Client: The site on my target, a LytTR family transcriptional regulator from Rhodocytophaga rosea, features a helix glutamine among mostly hydrophobic neighbors. How does my nanobody meet it?
Target sequence: MLCLYSEEKETFVLTHDNKTYLIDLSLDKLAEQLPASLFFRANRKFIVAATIVNSMQADTYGKLLVHLKAHPKLPPNLTISRDKAPAFRQWLKR
Starting nanobody: DVQLVESGGGLVQPGGSLRLSCAASGRTISTDSVGWFRQAPGKAREFVVAITRSGRTYDAVSLEGRFTISRDNAKNTVYLQINSLRPEDTAVYYCASTTIYLSSGLEIEELYFYWGQGTLVTVSS

Backbone model:
């Protein structure tokens, strides 16, 4: 599982075989149920596995710009808020 | 740490039956969905059957109901009963569990986070 994302009020799972699956659970419910060691709720639209993170850099406001592995269904990067940035860094360190 | 250990595999004749066990340690699996997958030589791993935390079961349609899953929460163990065994059932059978409450998608192996090492079932005359 590479990531889970919300699109048009539906939740999708992107898997390692580059397939997408519709899941009848919200990202909020999934964030409660997924193993926190394996997944991070990056923002309202995405929950990510560490394996899709290529790199990250902080901006001057303390947000993290996270570069993702190239995939047609994924944006090239995500922004993680200042409030979540310390947790994201700690999660990646493991 | 979470560990799933399959047992009960072996050599059986066509038409026979076999019961596999999946014993869990490190977490109580009564709150998990548990699935059985199998991998035949030279083939991709495929879904066999799953049981949800509520006790509902889902099986692969192609297996024609020959595979029955059950759960014994007191023993933290899940079972796979295989009936009317055929040579094409020869495979390594894996137990897996997920913490997600799913009403669908239980056949998707990437939704399972804990996996056993597998137990070999060989069906030959």
């Amino acid at each position: 599982m590479l990531c889970l994302y919300s699109e048009e009020k539906e939740t999708f799972v992107l898997t390692h075989d580059n397939k997408t699956y519709l899941i009848d659970l919200s990202l909020d419910k999934l964030a409660e149920q997924l193993p926190a060691s394996l997944f991070f709720r990056a923002n309202r639209k995405f929950i990510v596995a560490a394996t899709i993170v290529n790199s990250m850099q902080a901006d001057t406001y303390g947000k993290l710009l996270v570069h993702l592995k190239a995939h047609p269904k994924l944006p090239p990067n995500l922004t993680i808020s200042r409030d979540k940035a310390p947790a994201f860094r700690q999660w990646l360190k493991r | 740490d979470v560990q799933l250990v399959e047992s009960g595999g072996g050599l059986v004749q066509p038409g026979g039956s076999l019961r596999l066990s999946c014993a869990a340690s490190g977490r109580t699996i009564s709150t998990d969905s548990v699935g059985w997958f199998r991998q035949a030589p030279g083939k991709a791993r495929e879904f066999v059957v799953a049981i949800t935390r509520s006790g509902r079961t889902y099986d692969a349609v192609s297996l024609e109901g020959r595979f029955t899953i059950s759960r014994d929460n007191a023993k933290n163990t899940v079972y796979l009963q295989i009936n009317s065994l055929r040579p094409e059932d020869t495979a390594v059978y894996y137990c897996a569990s997920t913490t997600i409450y799913l009403s669908s998608g239980l056949e998707i192996e990437e939704l399972y986070f804990y996996w056993g090492q597998g137990t070999l079932v060989t069906v030959s005359s």

Consultant: Through CDR3. With each chain numbered sequentially, the binder's T99 and Y101 hydrogen-bond to that glutamine, Q33. Binder I100 lies against target L30 and L34, and binder F113 against target M1, L34, P35, L38 and F39. Binder L102, I108, E110 and L111 reach the target's strands and nearby loops. All structures and binding effects here are predicted from modelled interfaces, not measured.

Client: Does the binder mutation E110Q weaken the interaction?

Consultant: No, the predicted interaction is essentially unaffected, so the starting design remains the running best. Glutamate hydrogen-bonds to the target's M1 backbone and to H16, but sits near the like-charged D17. Glutamine keeps only contact with target T15. Lost bonds and relieved repulsion may cancel.

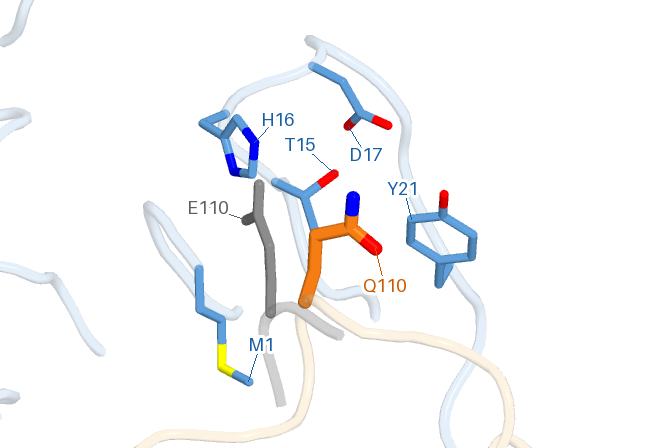
E110Q beside target M1, T15, H16 and D17, with the old side chain gray, the new one orange and target residues blue. Throughout, dashed lines are the polar contacts of just the one model drawn; only those that persist from model to model count as bonds in the text.

Client: Compare the T99Q and I100T double mutant with the running best: which binds more tightly?

Consultant: The running best is predicted to. T99 bonds to the target's Q33 backbone and I100 covers target L30 and L34, whereas the mutant has no reliable docked position. This pair alone cannot show which mutation is responsible.

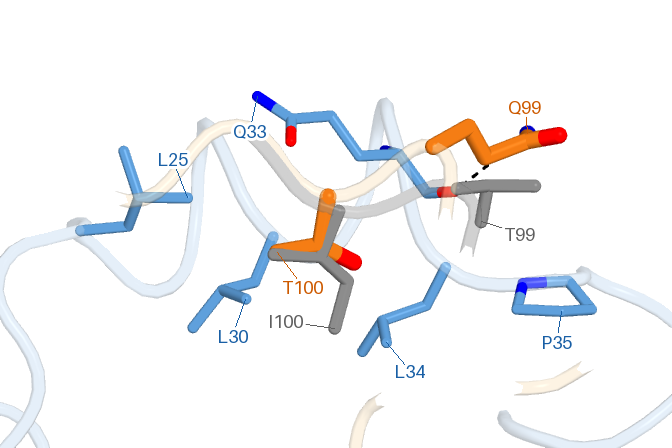
T99Q and I100T near target L30, Q33 and L34.

Client: Could you describe briefly how L102T fares against the running best?

Consultant: About equally, by prediction. Leucine touches target I23, while threonine touches L25 instead, and binder L111 loses contact with target M1 and V13. The loop apparently tolerates some rearrangement.

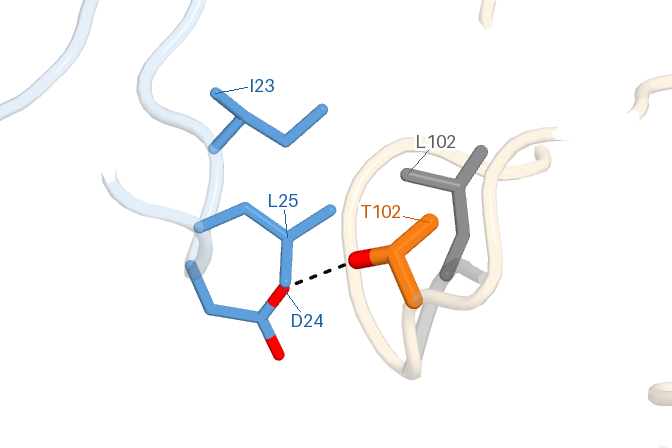
L102T beside target I23, D24 and L25.

Client: Does Y101S weaken the interaction?

Consultant: No, the predicted interaction tightens, and this mutant becomes the running best. Tyrosine bonds to target Q33 only through its backbone. Serine keeps that bond and adds one from its small hydroxyl side chain. The new bond may help, as may shedding the bulky ring.

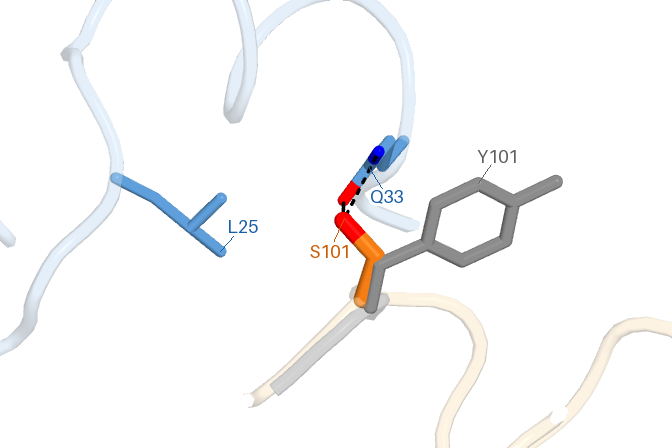
Y101S beside target L25 and Q33.

Client: Which binds more tightly, the E110W mutant or the running best?

Consultant: The running best, in the prediction. Tryptophan spreads across target M1, V13, T15, Y21 and I23 but gives up glutamate's hydrogen bonds. Binder L102 gains contact with target L25, yet binder S101, I108 and L111 each lose a contact. Since glutamine sheds the same bonds harmlessly, the large ring probably costs by crowding its neighbors.

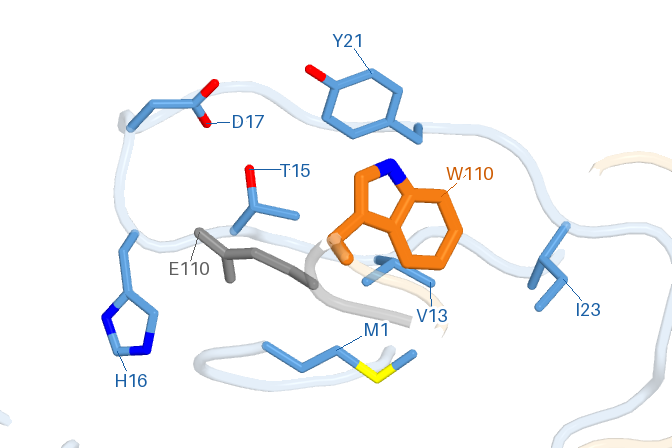
E110W among target M1, V13, T15, H16, Y21 and I23.

Client: How does I108W fare against the running best?

Consultant: It is expected to fare about equally. Isoleucine touches target Y21, and tryptophan adds M1, V13 and T15. However, binder S101 loses its side-chain bond to target Q33, and binder E110 fits less closely against target H16. Gains and losses seem to balance.

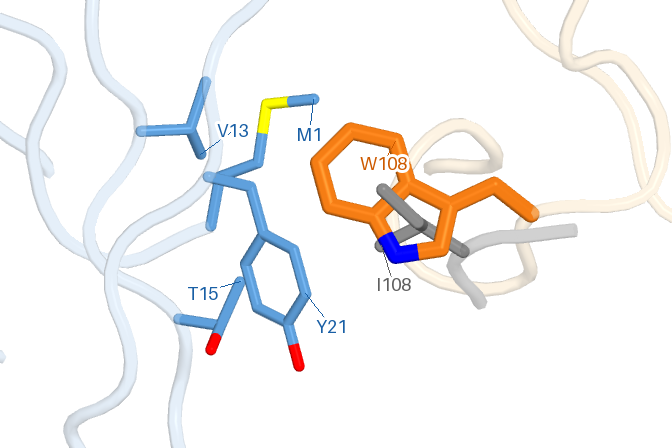
I108W beside target M1, V13, T15 and Y21.

Client: Do L102G and L111E together weaken the interaction?

Consultant: Yes, the predicted interaction is far weaker, with no dependable binding arrangement. L102 only grazes target L25, while L111 rests against target M1 and V13. A charge on that greasy surface could be costly, and glycine could loosen the loop, but the effects cannot be separated.

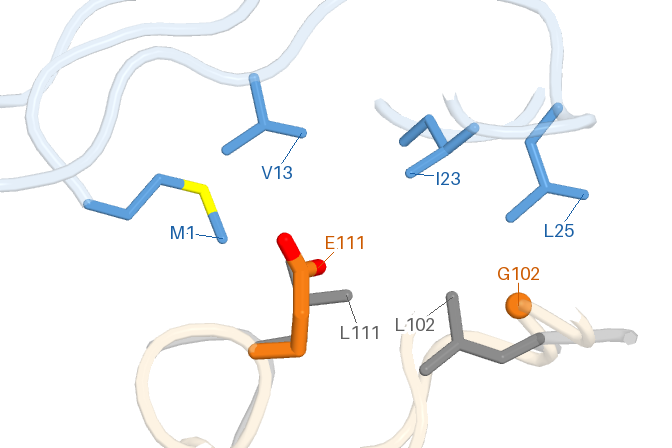
L102G and L111E laid onto the earlier design's pose, near target M1, V13, I23 and L25.

Client: Compare L102I with the running best: which binds more tightly?

Consultant: Neither; they look equivalent in the model. Isoleucine turns a glancing touch on target L25 into fuller contact, without evident benefit. As threonine is also tolerated, this position seems to contribute little.

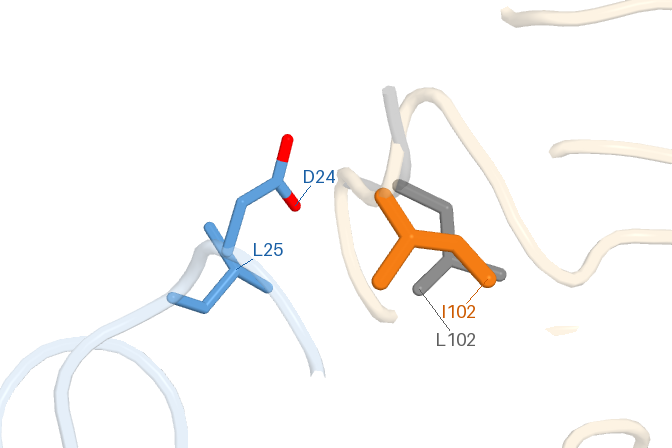
L102I beside target D24 and L25.

Client: How does I100Y fare?

Consultant: Far worse than the running best, by prediction. Isoleucine nestles against L30, Q33 and L34 on the target, while the tyrosine mutant finds no convincing placement. The ring is probably too large for that spot.

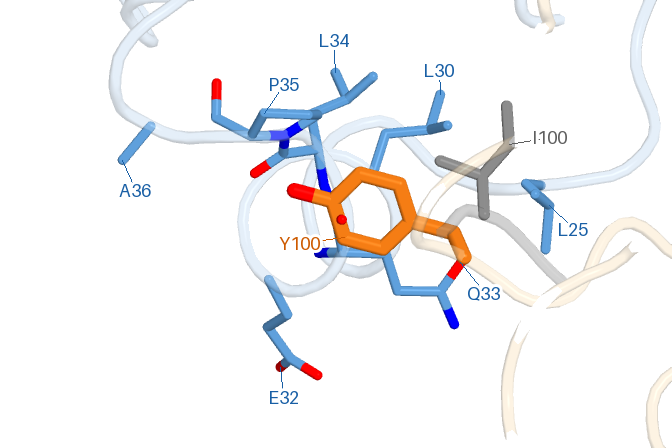
I100Y laid onto the earlier design's pose, near target L30, Q33 and L34.

Client: Does E110D weaken the interaction?

Consultant: No, the modelled interaction tightens, so the running best now carries Y101S and E110D. Aspartate keeps the hydrogen bonds to the target's M1 and H16 backbones and H16 side chain, along with contact with T15. Being shorter, it no longer holds its charge close to target D17. It plausibly eases the repulsion without sacrificing the bonds, as glutamine does.

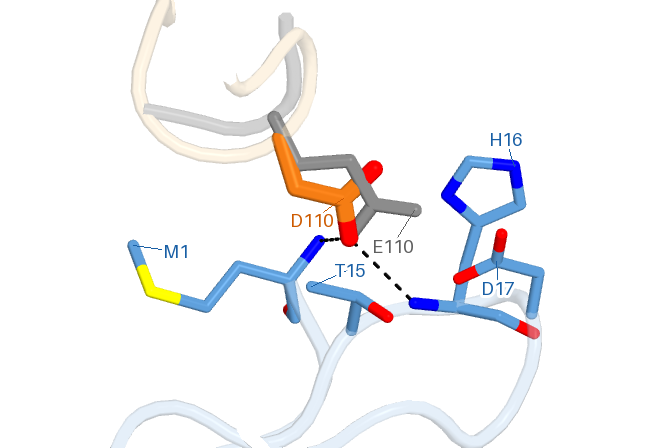
E110D beside target M1, T15, H16 and D17.

Client: Which binds more tightly, the S103N mutant or the running best?

Consultant: Neither; the predictions look equivalent. Serine just brushes target D24, and asparagine makes no lasting contact, so little seems at stake.

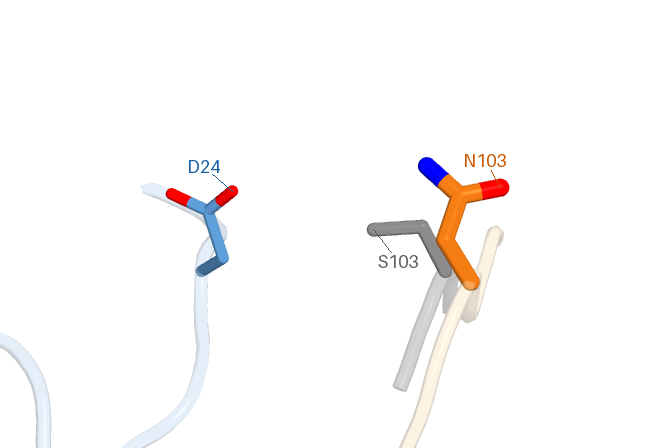
S103N near target D24.

Client: How does I100R fare against the running best?

Consultant: It is predicted to fare far worse. Isoleucine's fit against target L30, Q33 and L34 gives way to a complex with no settled geometry. A long, charged side chain probably suits those leucines poorly.

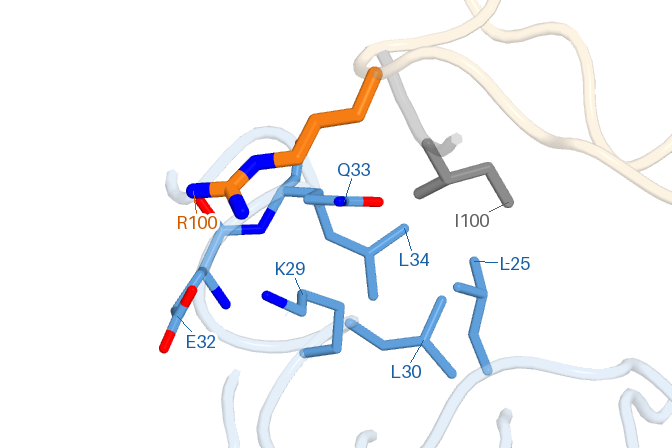
I100R laid onto the earlier design's pose, near target L30, Q33 and L34.

Client: Does S101D weaken the interaction?

Consultant: No, the computed interaction is essentially unaffected. Aspartate retains the backbone bond to target Q33 but lacks serine's side-chain bond, and binder I100 loses its touch on Q33. That suggests serine's advantage over tyrosine owes something to size, and not just to its extra bond.

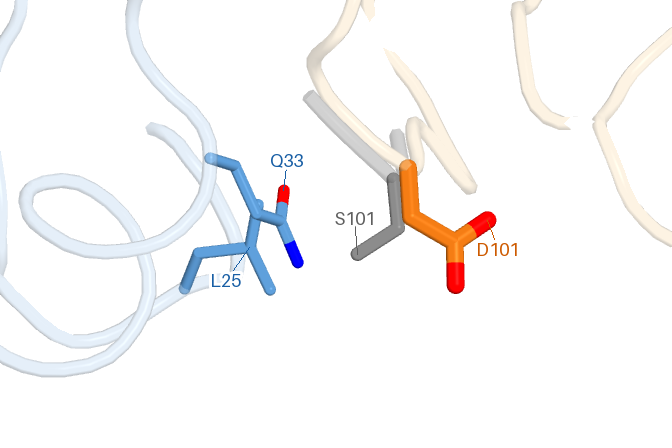
S101D beside target L25 and Q33.

Client: Compare I100T on its own with the running best: which binds more tightly?

Consultant: The running best is expected to. Threonine still touches target Q33 but loses L30 and L34, and a new contact between binder L102 and target L25 does not compensate. The smaller, polar side chain probably covers the leucines poorly. This could account for the earlier double mutant, leaving the effect of T99Q unknown.

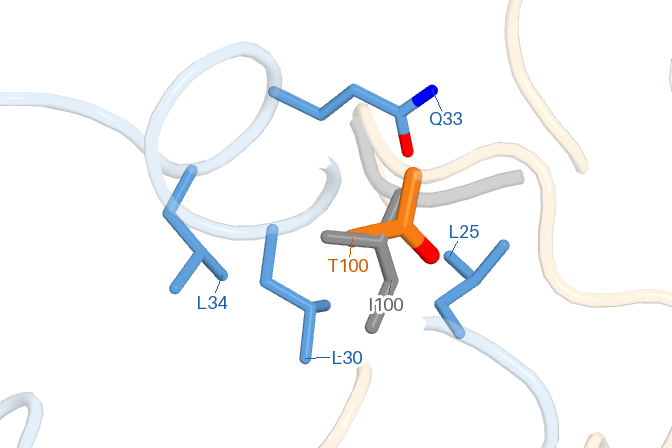
I100T beside target L30, Q33 and L34.

Client: Could you describe how F113K fares?

Consultant: Far worse than the running best, according to the prediction. Phenylalanine sits among target M1, L34, P35 and F39, and with lysine no trustworthy pose emerges. This hydrophobic cluster likely welcomes a flat ring and offers nothing to offset a buried charge.

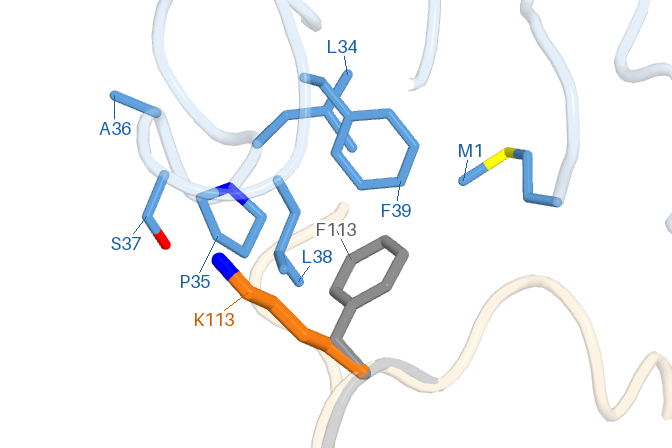
F113K laid onto the earlier design's pose, near target M1, L34, P35, L38 and F39.

Client: Do R53H and I100V together weaken the interaction?

Consultant: No, the predicted interaction is essentially unaffected. Binder R53, in CDR2, skims target Q33, and histidine makes no consistent contact. Valine at 100 loses Q33 but keeps target L30 and L34. Valine resembles threonine in shape, so the contrast suggests that nonpolar character matters, though valine appears only in this pair.

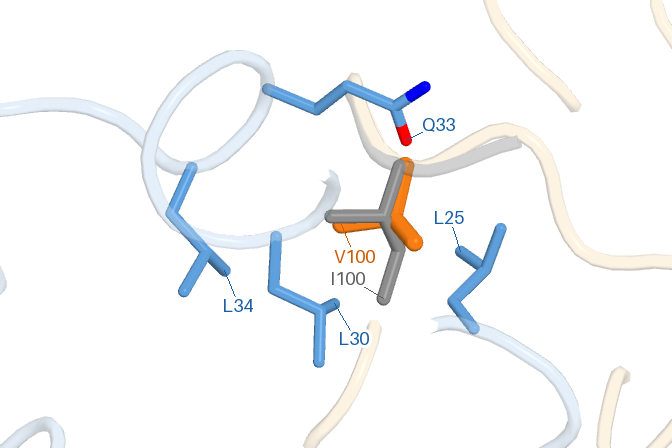
I100V beside target L30, Q33 and L34.

Client: Compare the I100L and G105L double mutant with the running best: which binds more tightly?

Consultant: The double mutant is predicted to, and it becomes the running best. Leucine at 100 keeps isoleucine's contacts with target L30, Q33 and L34. At 105, glycine has no stable contact, whereas leucine lies against target Y21 and I23. That added hydrophobic coverage is a plausible reason, but neither mutation appears alone, so the credit belongs to the pair.

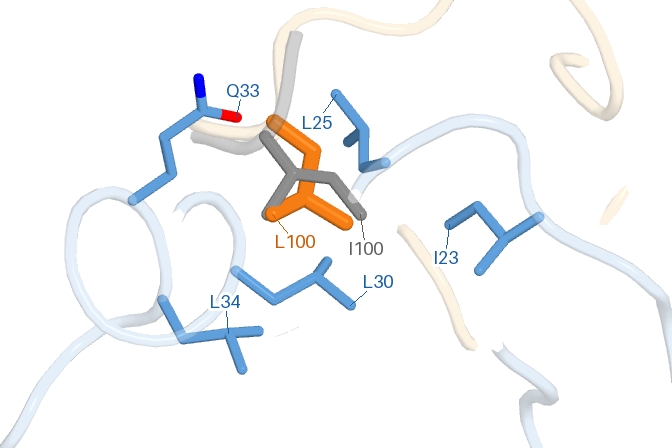
I100L beside target L30, Q33 and L34.

Client: How does the binder mutation S33V fare against the running best?

Consultant: About equally, by prediction, so it is not kept. Neither serine nor valine at this CDR1 position makes sustained contact with the target.

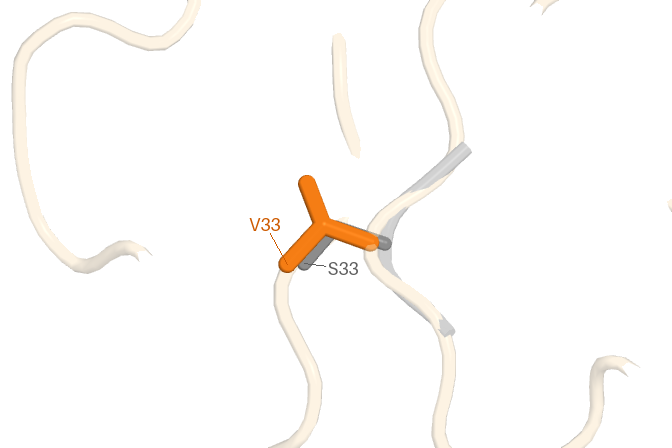
S33V, with no target residue close enough to be drawn.

Client: Which design is best overall?

Consultant: The one carrying I100L, Y101S, G105L and E110D. It is predicted to bind far better than the start, with a confidently modelled interface.
Final nanobody: DVQLVESGGGLVQPGGSLRLSCAASGRTISTDSVGWFRQAPGKAREFVVAITRSGRTYDAVSLEGRFTISRDNAKNTVYLQINSLRPEDTAVYYCASTTLSLSSLLEIEDLYFYWGQGTLVTVSS

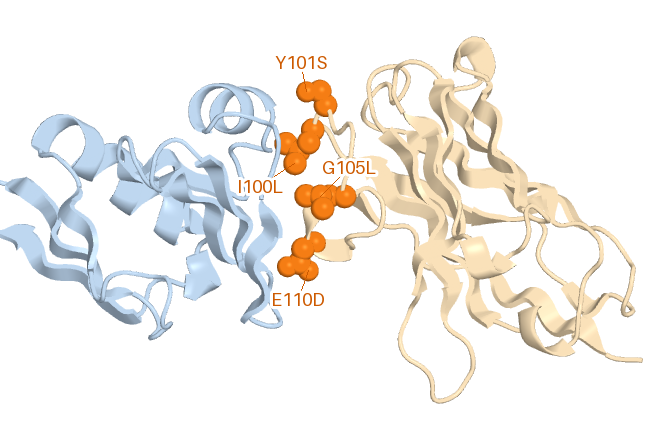
The whole final complex, with the target pale blue, the binder pale orange and side chains that differ from the start as orange spheres.

Client: So what does this target want from a binder?

Consultant: The predictions favor a CDR3 that covers its hydrophobic surface and adds well-placed hydrogen bonds. Binder position 100 suits a medium-sized aliphatic side chain against target L30 and L34, and 113 suits phenylalanine in the cluster around target P35 and F39. The best design also places leucine at 105 and isoleucine at 108 by target Y21, and leucine at 111 on target M1 and V13.

For polar contacts, the predictions favor a small residue at binder 101, which bonds to target Q33 alongside binder T99. At 110 they favor aspartate, which bonds to target M1 and H16 while staying clear of D17. Binder positions 33, 102 and 103 tolerate the single mutations tried, without gain. The choices to avoid are tyrosine, arginine or threonine at 100, lysine at 113, tryptophan at 110, and glycine at 102 combined with glutamate at 111.